The target is an RNA pyrophosphohydrolase from Acidimicrobiales.

Target sequence: MIPACCQLGTLDNVAATFRAGVIIVVEHSDGSVLSCERGDIAGAWQLPQGGIDEGETPVAAAWRELEEETGLTSAEVQLSACSDDWTLYELPQGHGLGRHLGQAHRWFRFVVTHDSIQPTVDGNEFVNWSWMRPSDLVDVVAEFRRAGYEAMLLNDDGWHDV

Starting nanobody binder, numbered sequentially: QVQLQESGGGLVQAGGSLRLSCAASAAINKNYDVGWYRQAPGKERAAAAAADSDGYTNAADSVKGRFTISRDNAKNTVYLQMNSLKPEDTAVYYCAAESPKNPGTLYWGQGTQVTVSS

Here is the predicted structure of the unmutated complex.
């Protein structure tokens, strides 16, 4: 049986007010998570994330974005959980070129197969990586991301084990 | 890196047309939202036209029906077709792009001057 988070689910974005995407949690054995530093703002950290392409399942998007942004594949990580539902946030007032009010994400948790894995960031939008405690990451993310990060990183509610 | 360079500005008589181009030096792919802003003398920079990654386009009321944004993803180029130009369209025009991976951050070009004479 394929869990609901792994089923084909493209959003019809012609009328959508939120852009659909995925957020990637790669968990170290010590409970820290793989975080990426933005190239445009030093000291600004967040989880890897990206959009879901037309015709792509959320889980397929998660594997694609994981490899694109961190270089990691199933050789280095194993999918362990996904979110039960979408998390949403509105972008700051006055922001944005498109029609979307914000972003909607499904979350995917991966666990490392060994502690010595070496991510490779894309060098463009993300320029560095680090293992961070979830609470430390929540404290440094942009305000509009914080509620979703708190809900998904600091509580076990809302996850479906795979 | 994402970089943007405008071209096509210049002097044009009222009622004329001009087409601006914006070349991206990095991989601005189909998932980016793109747009054109303008800054008239003594005014704040304001949105003129935008196109999101879904192909939806919009334009400011003052230019609606006269300005059309388009993009050519194969050439990594964004265009602004400006028709029926008026002196009040005189401004520096800036290309902008926004990555879905870094929402809230716009990448800007250097701008190109458009001057519409009466």
């Amino acid at each position: 049986m394929i869990p609901a988070c792994c089923q084909l689910g493209t959003l019809d974005n012609v009328a959508a007010t939120f852009r659909a995407g995925v957020i990637i949690v790669v968990e170290h054995s010590d409970g820290s998570v793989l975080s990426c530093e933005r190239g445009d703002i030093a000291g600004a950290w967040q989880l890897p994330q990206g959009g879901i392409d037309e015709g792509e399942t959320p889980v397929a998007a998660a594997w694609r974005e994981l490899e694109e942004e961190t270089g990691l594949t199933s050789a280095e990580v194993q999918l362990s959980a996904c979110s039960d539902d979408w998390t949403l946030y509105e972008l700051p007032q006055g922001h944005g070129l498109g029609r979307h009010l914000g972003q909607a994400h499904r979350w995917f948790r991966f666990v490392v197969t060994h502690d010595s894995i070496q991510p490779t960031v894309d060098g463009n939008e993300f320029v560095n990586w680090s293992w961070m405690r979830p609470s430390d990451l929540v404290d440094v993310v942009a305000e509009f991301r914080r509620a979703g990060y708190e809900a998904m990183l600091l509580n076990d509610d809302g996850w479906h084990d795979v | 890196q994402v970089q943007l360079q405008e071209s096509g500005g210049g002097l044009v008589q009222a009622g004329g047309s001009l087409r601006l181009s914006c070349a991206a030096s990095a991989a601005i792919n189909k998932n980016y939202d793109v747009g054109w802003y303008r800054q008239a003398p003594g005014k704040e920079r304001a949105a003129a036209a935008a196109a999101d990654s879904d192909g939806y386009t919009n334009a400011a009321d003052s230019v609606k029906g006269r300005f059309t944004i388009s993009r050519d993803n194969a050439k990594n180029t964004v265009y602004l077709q400006m028709n029926s130009l008026k002196p009040e369209d005189t401004a520096v025009y800036y290309c902008a792009a926004e990555s879905p991976k870094n929402p809230g951050t716009l990448y800007w070009g250097q701008g190109t001057q458009v001057t519409v004479s009466s």

Every structure and outcome here comes from computer prediction, with nothing measured in an assay.

## Design 1

Q: Is the binder predicted to bind worse with glycine in place of Asp52, glutamate in place of Lys101 and valine in place of Leu106?

A: Yes, worse, with no reliable pose. Binder Asp52 forms a salt bridge with target Arg99, Leu106 rests against target His95 and Leu97, and Lys101, in CDR3, pairs with target Glu65 and Glu69. Glutamate would plausibly repel those acids, though any of the swaps could contribute. The start remains the working design.

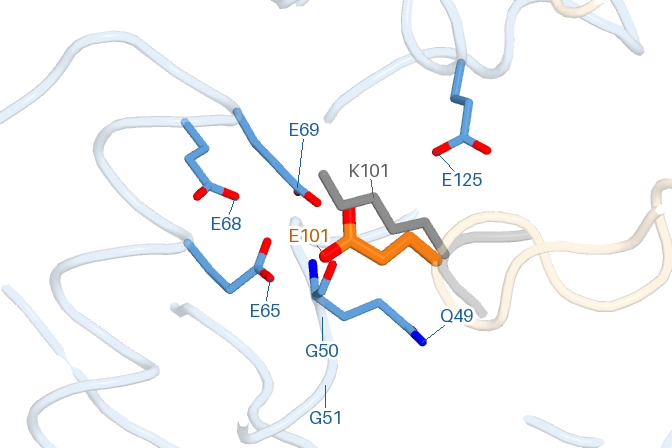
Glutamate in place of Lys101, laid onto the earlier pose near target Glu65, Glu68 and Glu69 (old side chain gray, new orange, target blue). Each close-up shows one of several predicted models, with close polar atoms joined by dashes; the text counts only contacts that most of the models share.

## Design 2

Q: How would predicted binding shift with leucine in place of Tyr32 and serine in place of Ala50?

A: It would probably not shift. Binder position 32 loses its hydrogen bond to target Glu125, while Ser50 trades packing against target Leu97 for a hydrogen bond to its backbone. Loss and gain may cancel. Neither swap stays.

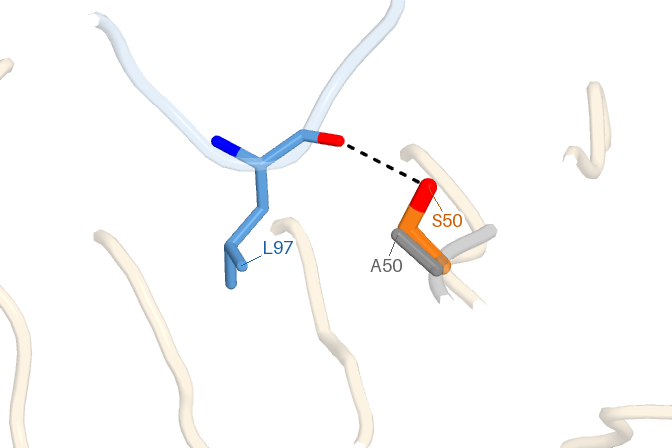
Serine in place of Ala50, beside target Leu97.

## Design 3

Q: True or false: glycine in place of Asp54 and histidine in place of Ser99 change predicted binding very little.

A: False; it deteriorates, and the pose becomes uncertain. Glycine cannot keep binder Asp54's salt bridge to target Arg99, and histidine may be too bulky where binder Ser99 hydrogen-bonds to target Glu125. Both are dropped.

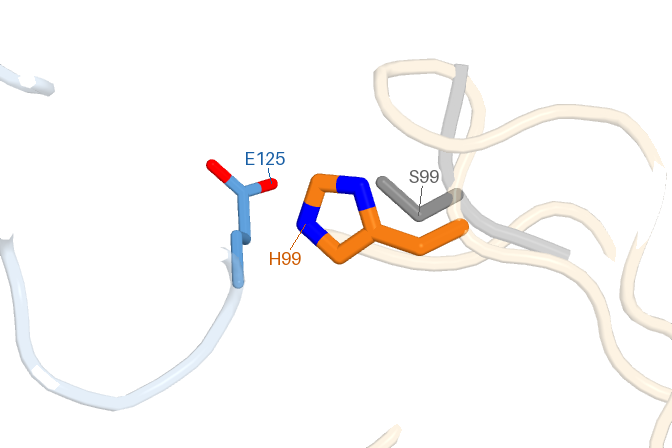
Histidine in place of Ser99, near target Glu125.

## Design 4

Q: Do arginine in place of Asn58 and glutamine in place of Gly104 make the binder stick better in the model?

A: Yes, predicted binding improves. Neither original residue has a steady target contact. Binder Arg58, in CDR2, now hydrogen-bonds to the backbone of target Leu97 and lies against target Arg99, while Gln104 meets target Pro92. Longer side chains seem to reach unused surface. This becomes the working design.

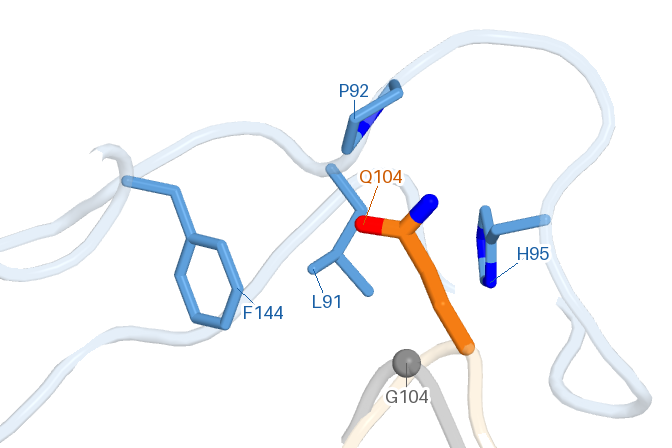
Glutamine in place of Gly104, near target Pro92, His95 and Phe144.

## Design 5

Q: Should I expect methionine in place of Tyr56 and alanine in place of Glu98 to leave binding intact, or change it?

A: Expect a change for the worse. Binder Met56 lies against target Arg99 as tyrosine does. Ala98, however, loses glutamate's packing against target Gly96 and Leu97 and its hydrogen bond to the Leu97 backbone, making it the likelier cause. Neither is kept.

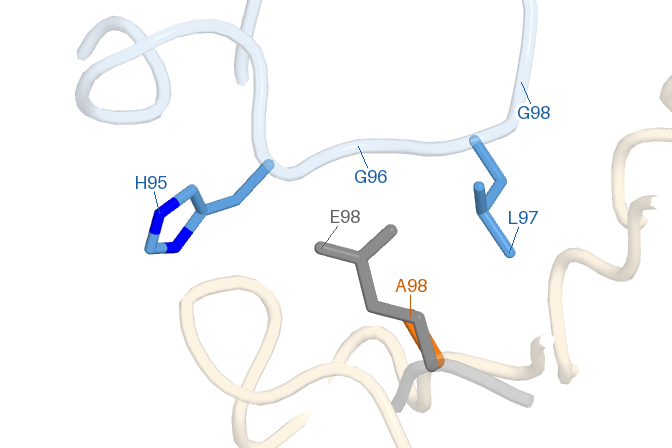
Alanine in place of Glu98, beside target Gly96 and Leu97.

## Design 6

Q: Is binding predicted to be worse with methionine in place of Lys30 and isoleucine in place of Leu106?

A: Yes, worse. Binder Lys30 only grazes target Asp53, and methionine makes no lasting contact. Ile106 actually sits more closely against target Leu97 than leucine does, so the contacts do not explain the decline. Both are discarded.

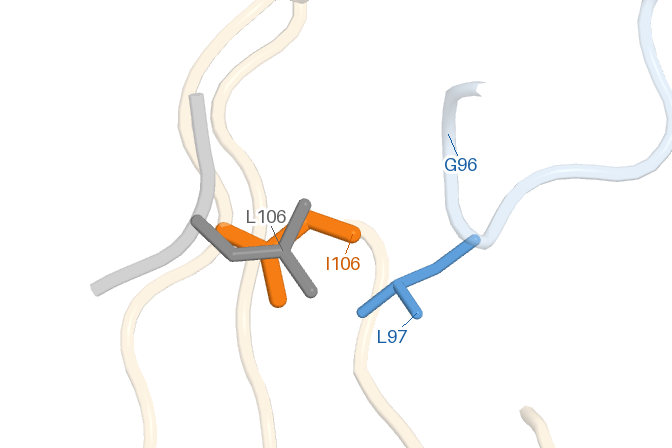
Isoleucine in place of Leu106, near target Gly96 and Leu97.

## Design 7

Q: How would predicted binding shift with serine in place of Tyr32, threonine in place of Ala97 and valine in place of Lys101?

A: It would likely weaken greatly, leaving no dependable pose. Binder Tyr32 hydrogen-bonds to target Glu125, and Ala97 just brushes target Leu97. Valine cannot make Lys101's salt bridges to target Glu69 and Glu125, which again suggests that this acidic pocket needs a positive charge. None is kept.

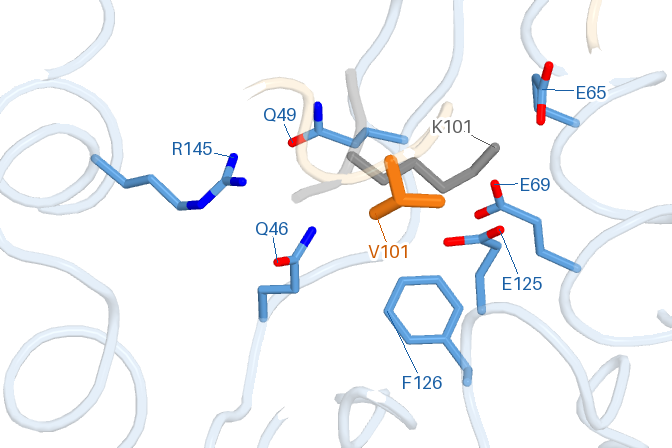
Valine in place of Lys101, among target Glu65, Glu69 and Glu125.

## Design 8

Q: True or false: histidine in place of Asp33, leucine in place of Ala59 and valine in place of Pro100 change predicted binding very little.

A: False; it improves. Binder His33 still lies against target Leu97 and Gly98, though aspartate's salt bridge to target Arg19 is gone. Val100 keeps proline's contacts with target Arg19 and Gln103. Leu59 adds a backbone-to-backbone hydrogen bond with target Asp12, and binder Ala47 and Tyr56 reach target Leu11 and Val14. The broader interface may outweigh the lost salt bridge. All three join the working design.

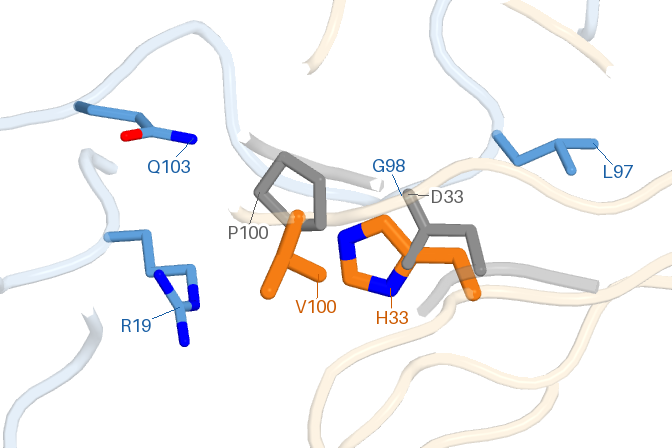
Histidine in place of Asp33 and valine in place of Pro100, near target Arg19, Leu97 and Gln103.

## Design 9

Q: Do aspartate in place of Lys30, histidine in place of Glu98 and arginine in place of Ser99 improve modelled binding?

A: No, they make it far worse, and no pose is trustworthy. Binder Lys30 now pairs with target Glu65 and Glu68, which aspartate would probably repel. The other swaps threaten hydrogen bonds to target Leu97 and Glu125. All are dropped.

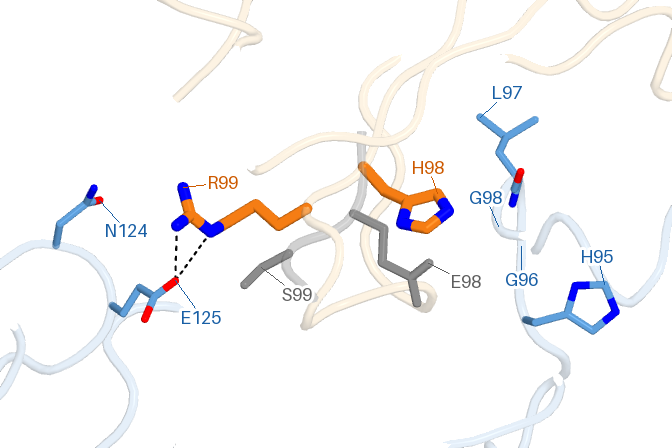
Histidine in place of Glu98 and arginine in place of Ser99, near target Leu97 and Glu125.

## Design 10

Q: Should I expect arginine in place of Tyr32 and isoleucine in place of Arg58 to leave binding intact, or change it?

A: Expect a large change for the worse, with no clear pose. Binder Arg58 touches target Leu11, Val14 and Arg99 and hydrogen-bonds to target Leu97's backbone, a bond isoleucine's side chain cannot make. Replacing Tyr32, the partner of target Glu125, may also hurt. Neither stays.

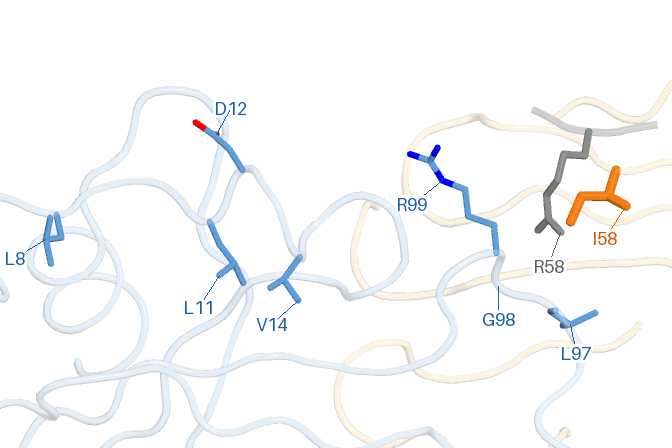
Isoleucine in place of Arg58, among target Leu11, Val14, Leu97 and Arg99.

## Design 11

Q: Is binding predicted to be worse with leucine in place of Asp52, asparagine in place of Asp54 and histidine in place of Ser99?

A: Yes, far worse, without a convincing pose. Both binder aspartates form salt bridges with target Arg99, which neutral residues cannot do. Histidine again disturbs the link to target Glu125, so the causes cannot be separated. All are discarded.

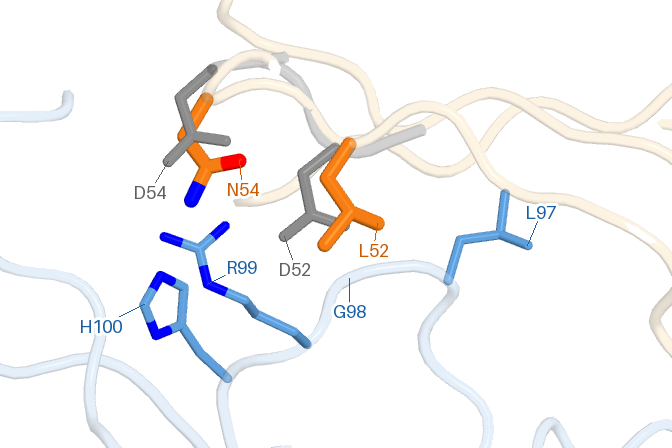
Leucine in place of Asp52 and asparagine in place of Asp54, laid onto the earlier pose near target Arg99.

## Design 12

Q: How would predicted binding shift with leucine in place of Thr105 and tryptophan in place of Tyr107?

A: It would probably strengthen. Binder Leu105 gives up threonine's hydrogen bond to target Asp40 but nestles against target Arg38, Asp40 and Glu125. Trp107 covers target Gly39 and Asp40, where tyrosine scarcely reaches Asp40. Larger nonpolar surfaces seem to suit this patch, although the pose also moves. Both enter the working design.

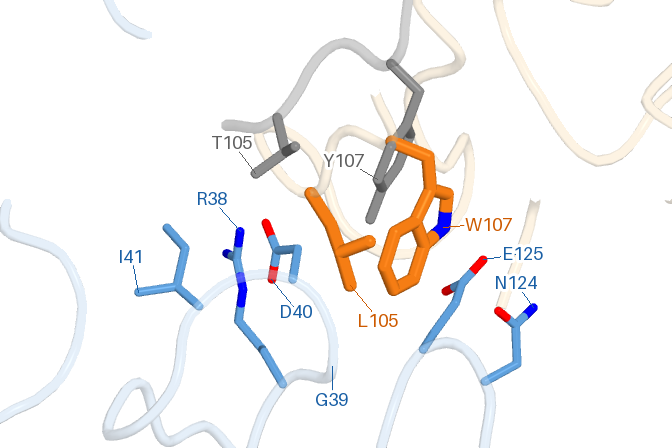
Leucine in place of Thr105 and tryptophan in place of Tyr107, beside target Arg38, Gly39 and Asp40.

## Design 13

Q: True or false: methionine in place of Val34 and phenylalanine in place of Leu106 change predicted binding very little.

A: True. Binder position 34 only skims target Leu97 either way. Phe106 keeps the backbone hydrogen bond to target Asp40 and adds packing against Leu97, but binder contacts with target Asn124 and Glu125 are lost, perhaps offsetting that. The working design is unchanged.

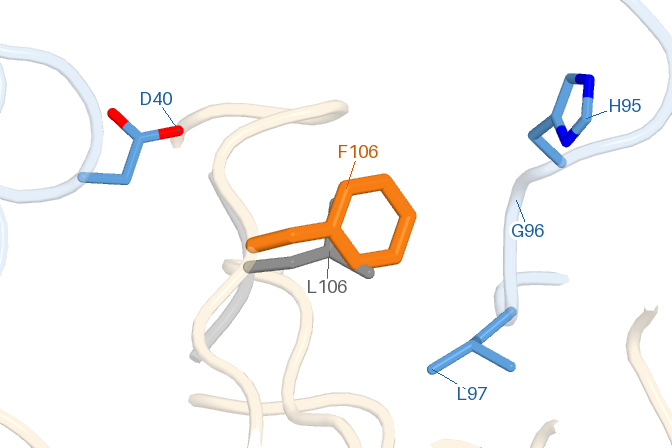
Phenylalanine in place of Leu106, near target Asp40 and Leu97.

## Design 14

Q: Do tyrosine in place of His33, proline in place of Val100 and glycine in place of Gln104 improve modelled binding?

A: No, they make it far worse. Binder Tyr33 keeps histidine's contacts, and Pro100 still rests on target Arg19, though its backbone hydrogen bond moves to target Gln103. Gly104 loses glutamine's packing against target Pro92 and Phe144 and the backbone hydrogen bond to target Arg38, plausibly the main cost. None is kept.

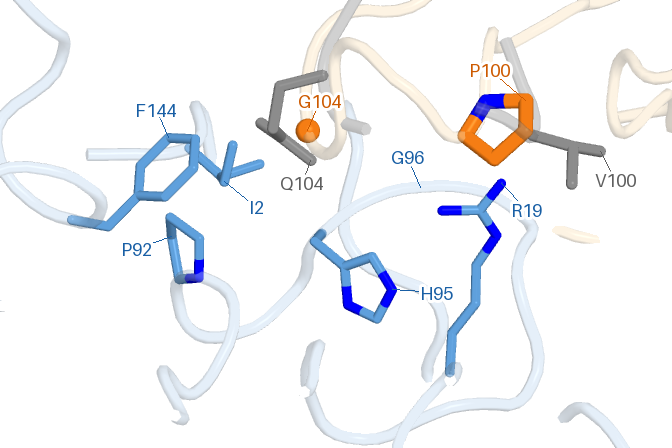
Glycine in place of Gln104 and proline in place of Val100, near target Arg19, Pro92 and Phe144.

## Design 15

Q: Should I expect lysine in place of Arg58, aspartate in place of Leu59 and aspartate in place of Asn102 to leave binding intact, or change it?

A: Expect it to become much worse, with the pose unresolved. Lysine may not reproduce binder Arg58's hydrogen bonds to the target backbone at Asp12, Gly96 and Gly98. The new aspartates also risk repulsion, since binder Leu59 bonds to target Asp12, and Asn102 to target Gln46 and Glu125. All are dropped.

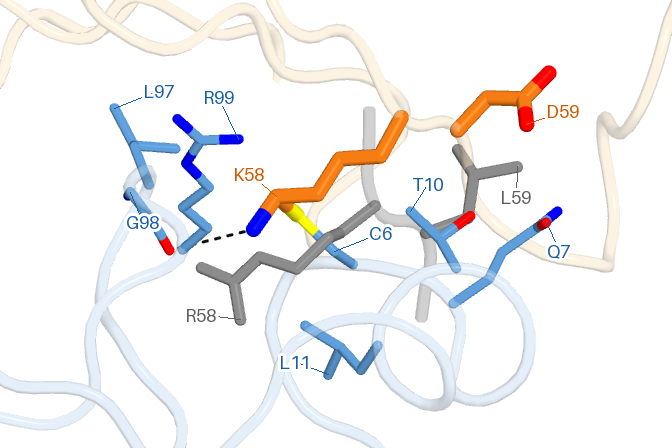
Lysine in place of Arg58 and aspartate in place of Leu59, near target Leu11, Gly98 and Arg99.

## Design 16

Q: Is binding predicted to be worse with serine in place of Asn102 and isoleucine in place of Leu106?

A: Yes, far worse. Binder Ser102 appears too short to keep asparagine's hydrogen bonds to target Gln46 and Glu125. Ile106 loses the backbone hydrogen bond to target Asp40, and nearby CDR3 bonds to target Arg38 and Arg145 disappear. Neither swap stays.

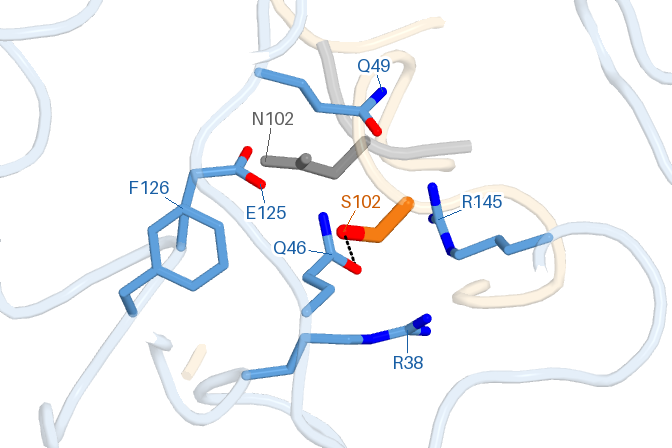
Serine in place of Asn102, near target Gln46 and Glu125.

## Design 17

Q: How would predicted binding shift with phenylalanine in place of Asn29 and phenylalanine in place of Leu106?

A: It would probably strengthen. Binder position 29 has no steady target contact before or after. Phe106 again adds packing against target Leu97, and Gln104 gains a hydrogen bond to target His95's backbone. Since Phe106 brings no gain alongside Met34 in design 13, it cannot take sole credit. Both swaps are kept.

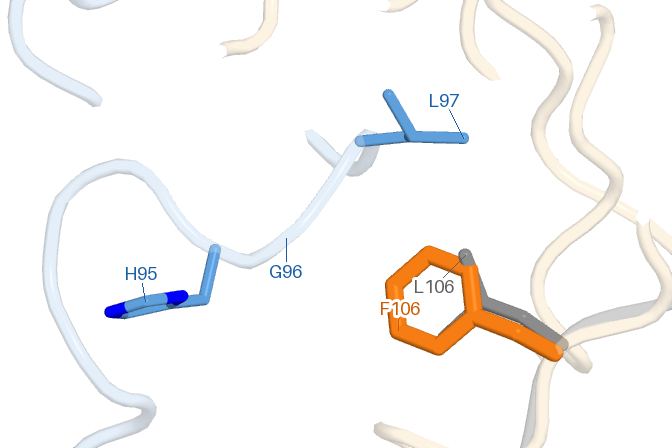
Phenylalanine in place of Leu106, beside target His95, Gly96 and Leu97.

## What the target wants

Design 17 is the best overall, with a confidently modelled interface and far better predicted binding than the start.

Final sequence: QVQLQESGGGLVQAGGSLRLSCAASAAIFKNYHVGWYRQAPGKERAAAAAADSDGYTRLADSVKGRFTISRDNAKNTVYLQMNSLKPEDTAVYYCAAESVKNPQLFWWGQGTQVTVSS

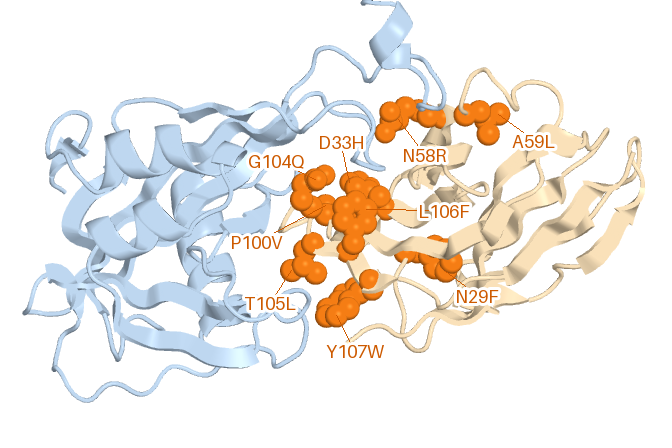
The final complex, target pale blue and binder pale orange, with side chains that differ from the start as orange spheres.

The predictions favor matched charges: binder Lys101 among target Glu65, Glu68 and Glu69, and binder Asp52 and Asp54 beside target Arg99. They favor hydrogen-bonding side chains, with binder Arg58, Glu98 and Gln104 reaching the backbone of the target loop around Leu97, and Ser99 and Asn102 meeting target Glu125. Large nonpolar residues suit binder positions 105 to 107, covering target Arg38 to Asp40 and Leu97.

They disfavor removing those charges, placing acids near the target's acids, enlarging binder Ser99, shortening Glu98, Asn102 or Gln104, and putting valine or isoleucine at binder position 106. Because every design combines swaps, each of these single-position preferences remains an inference.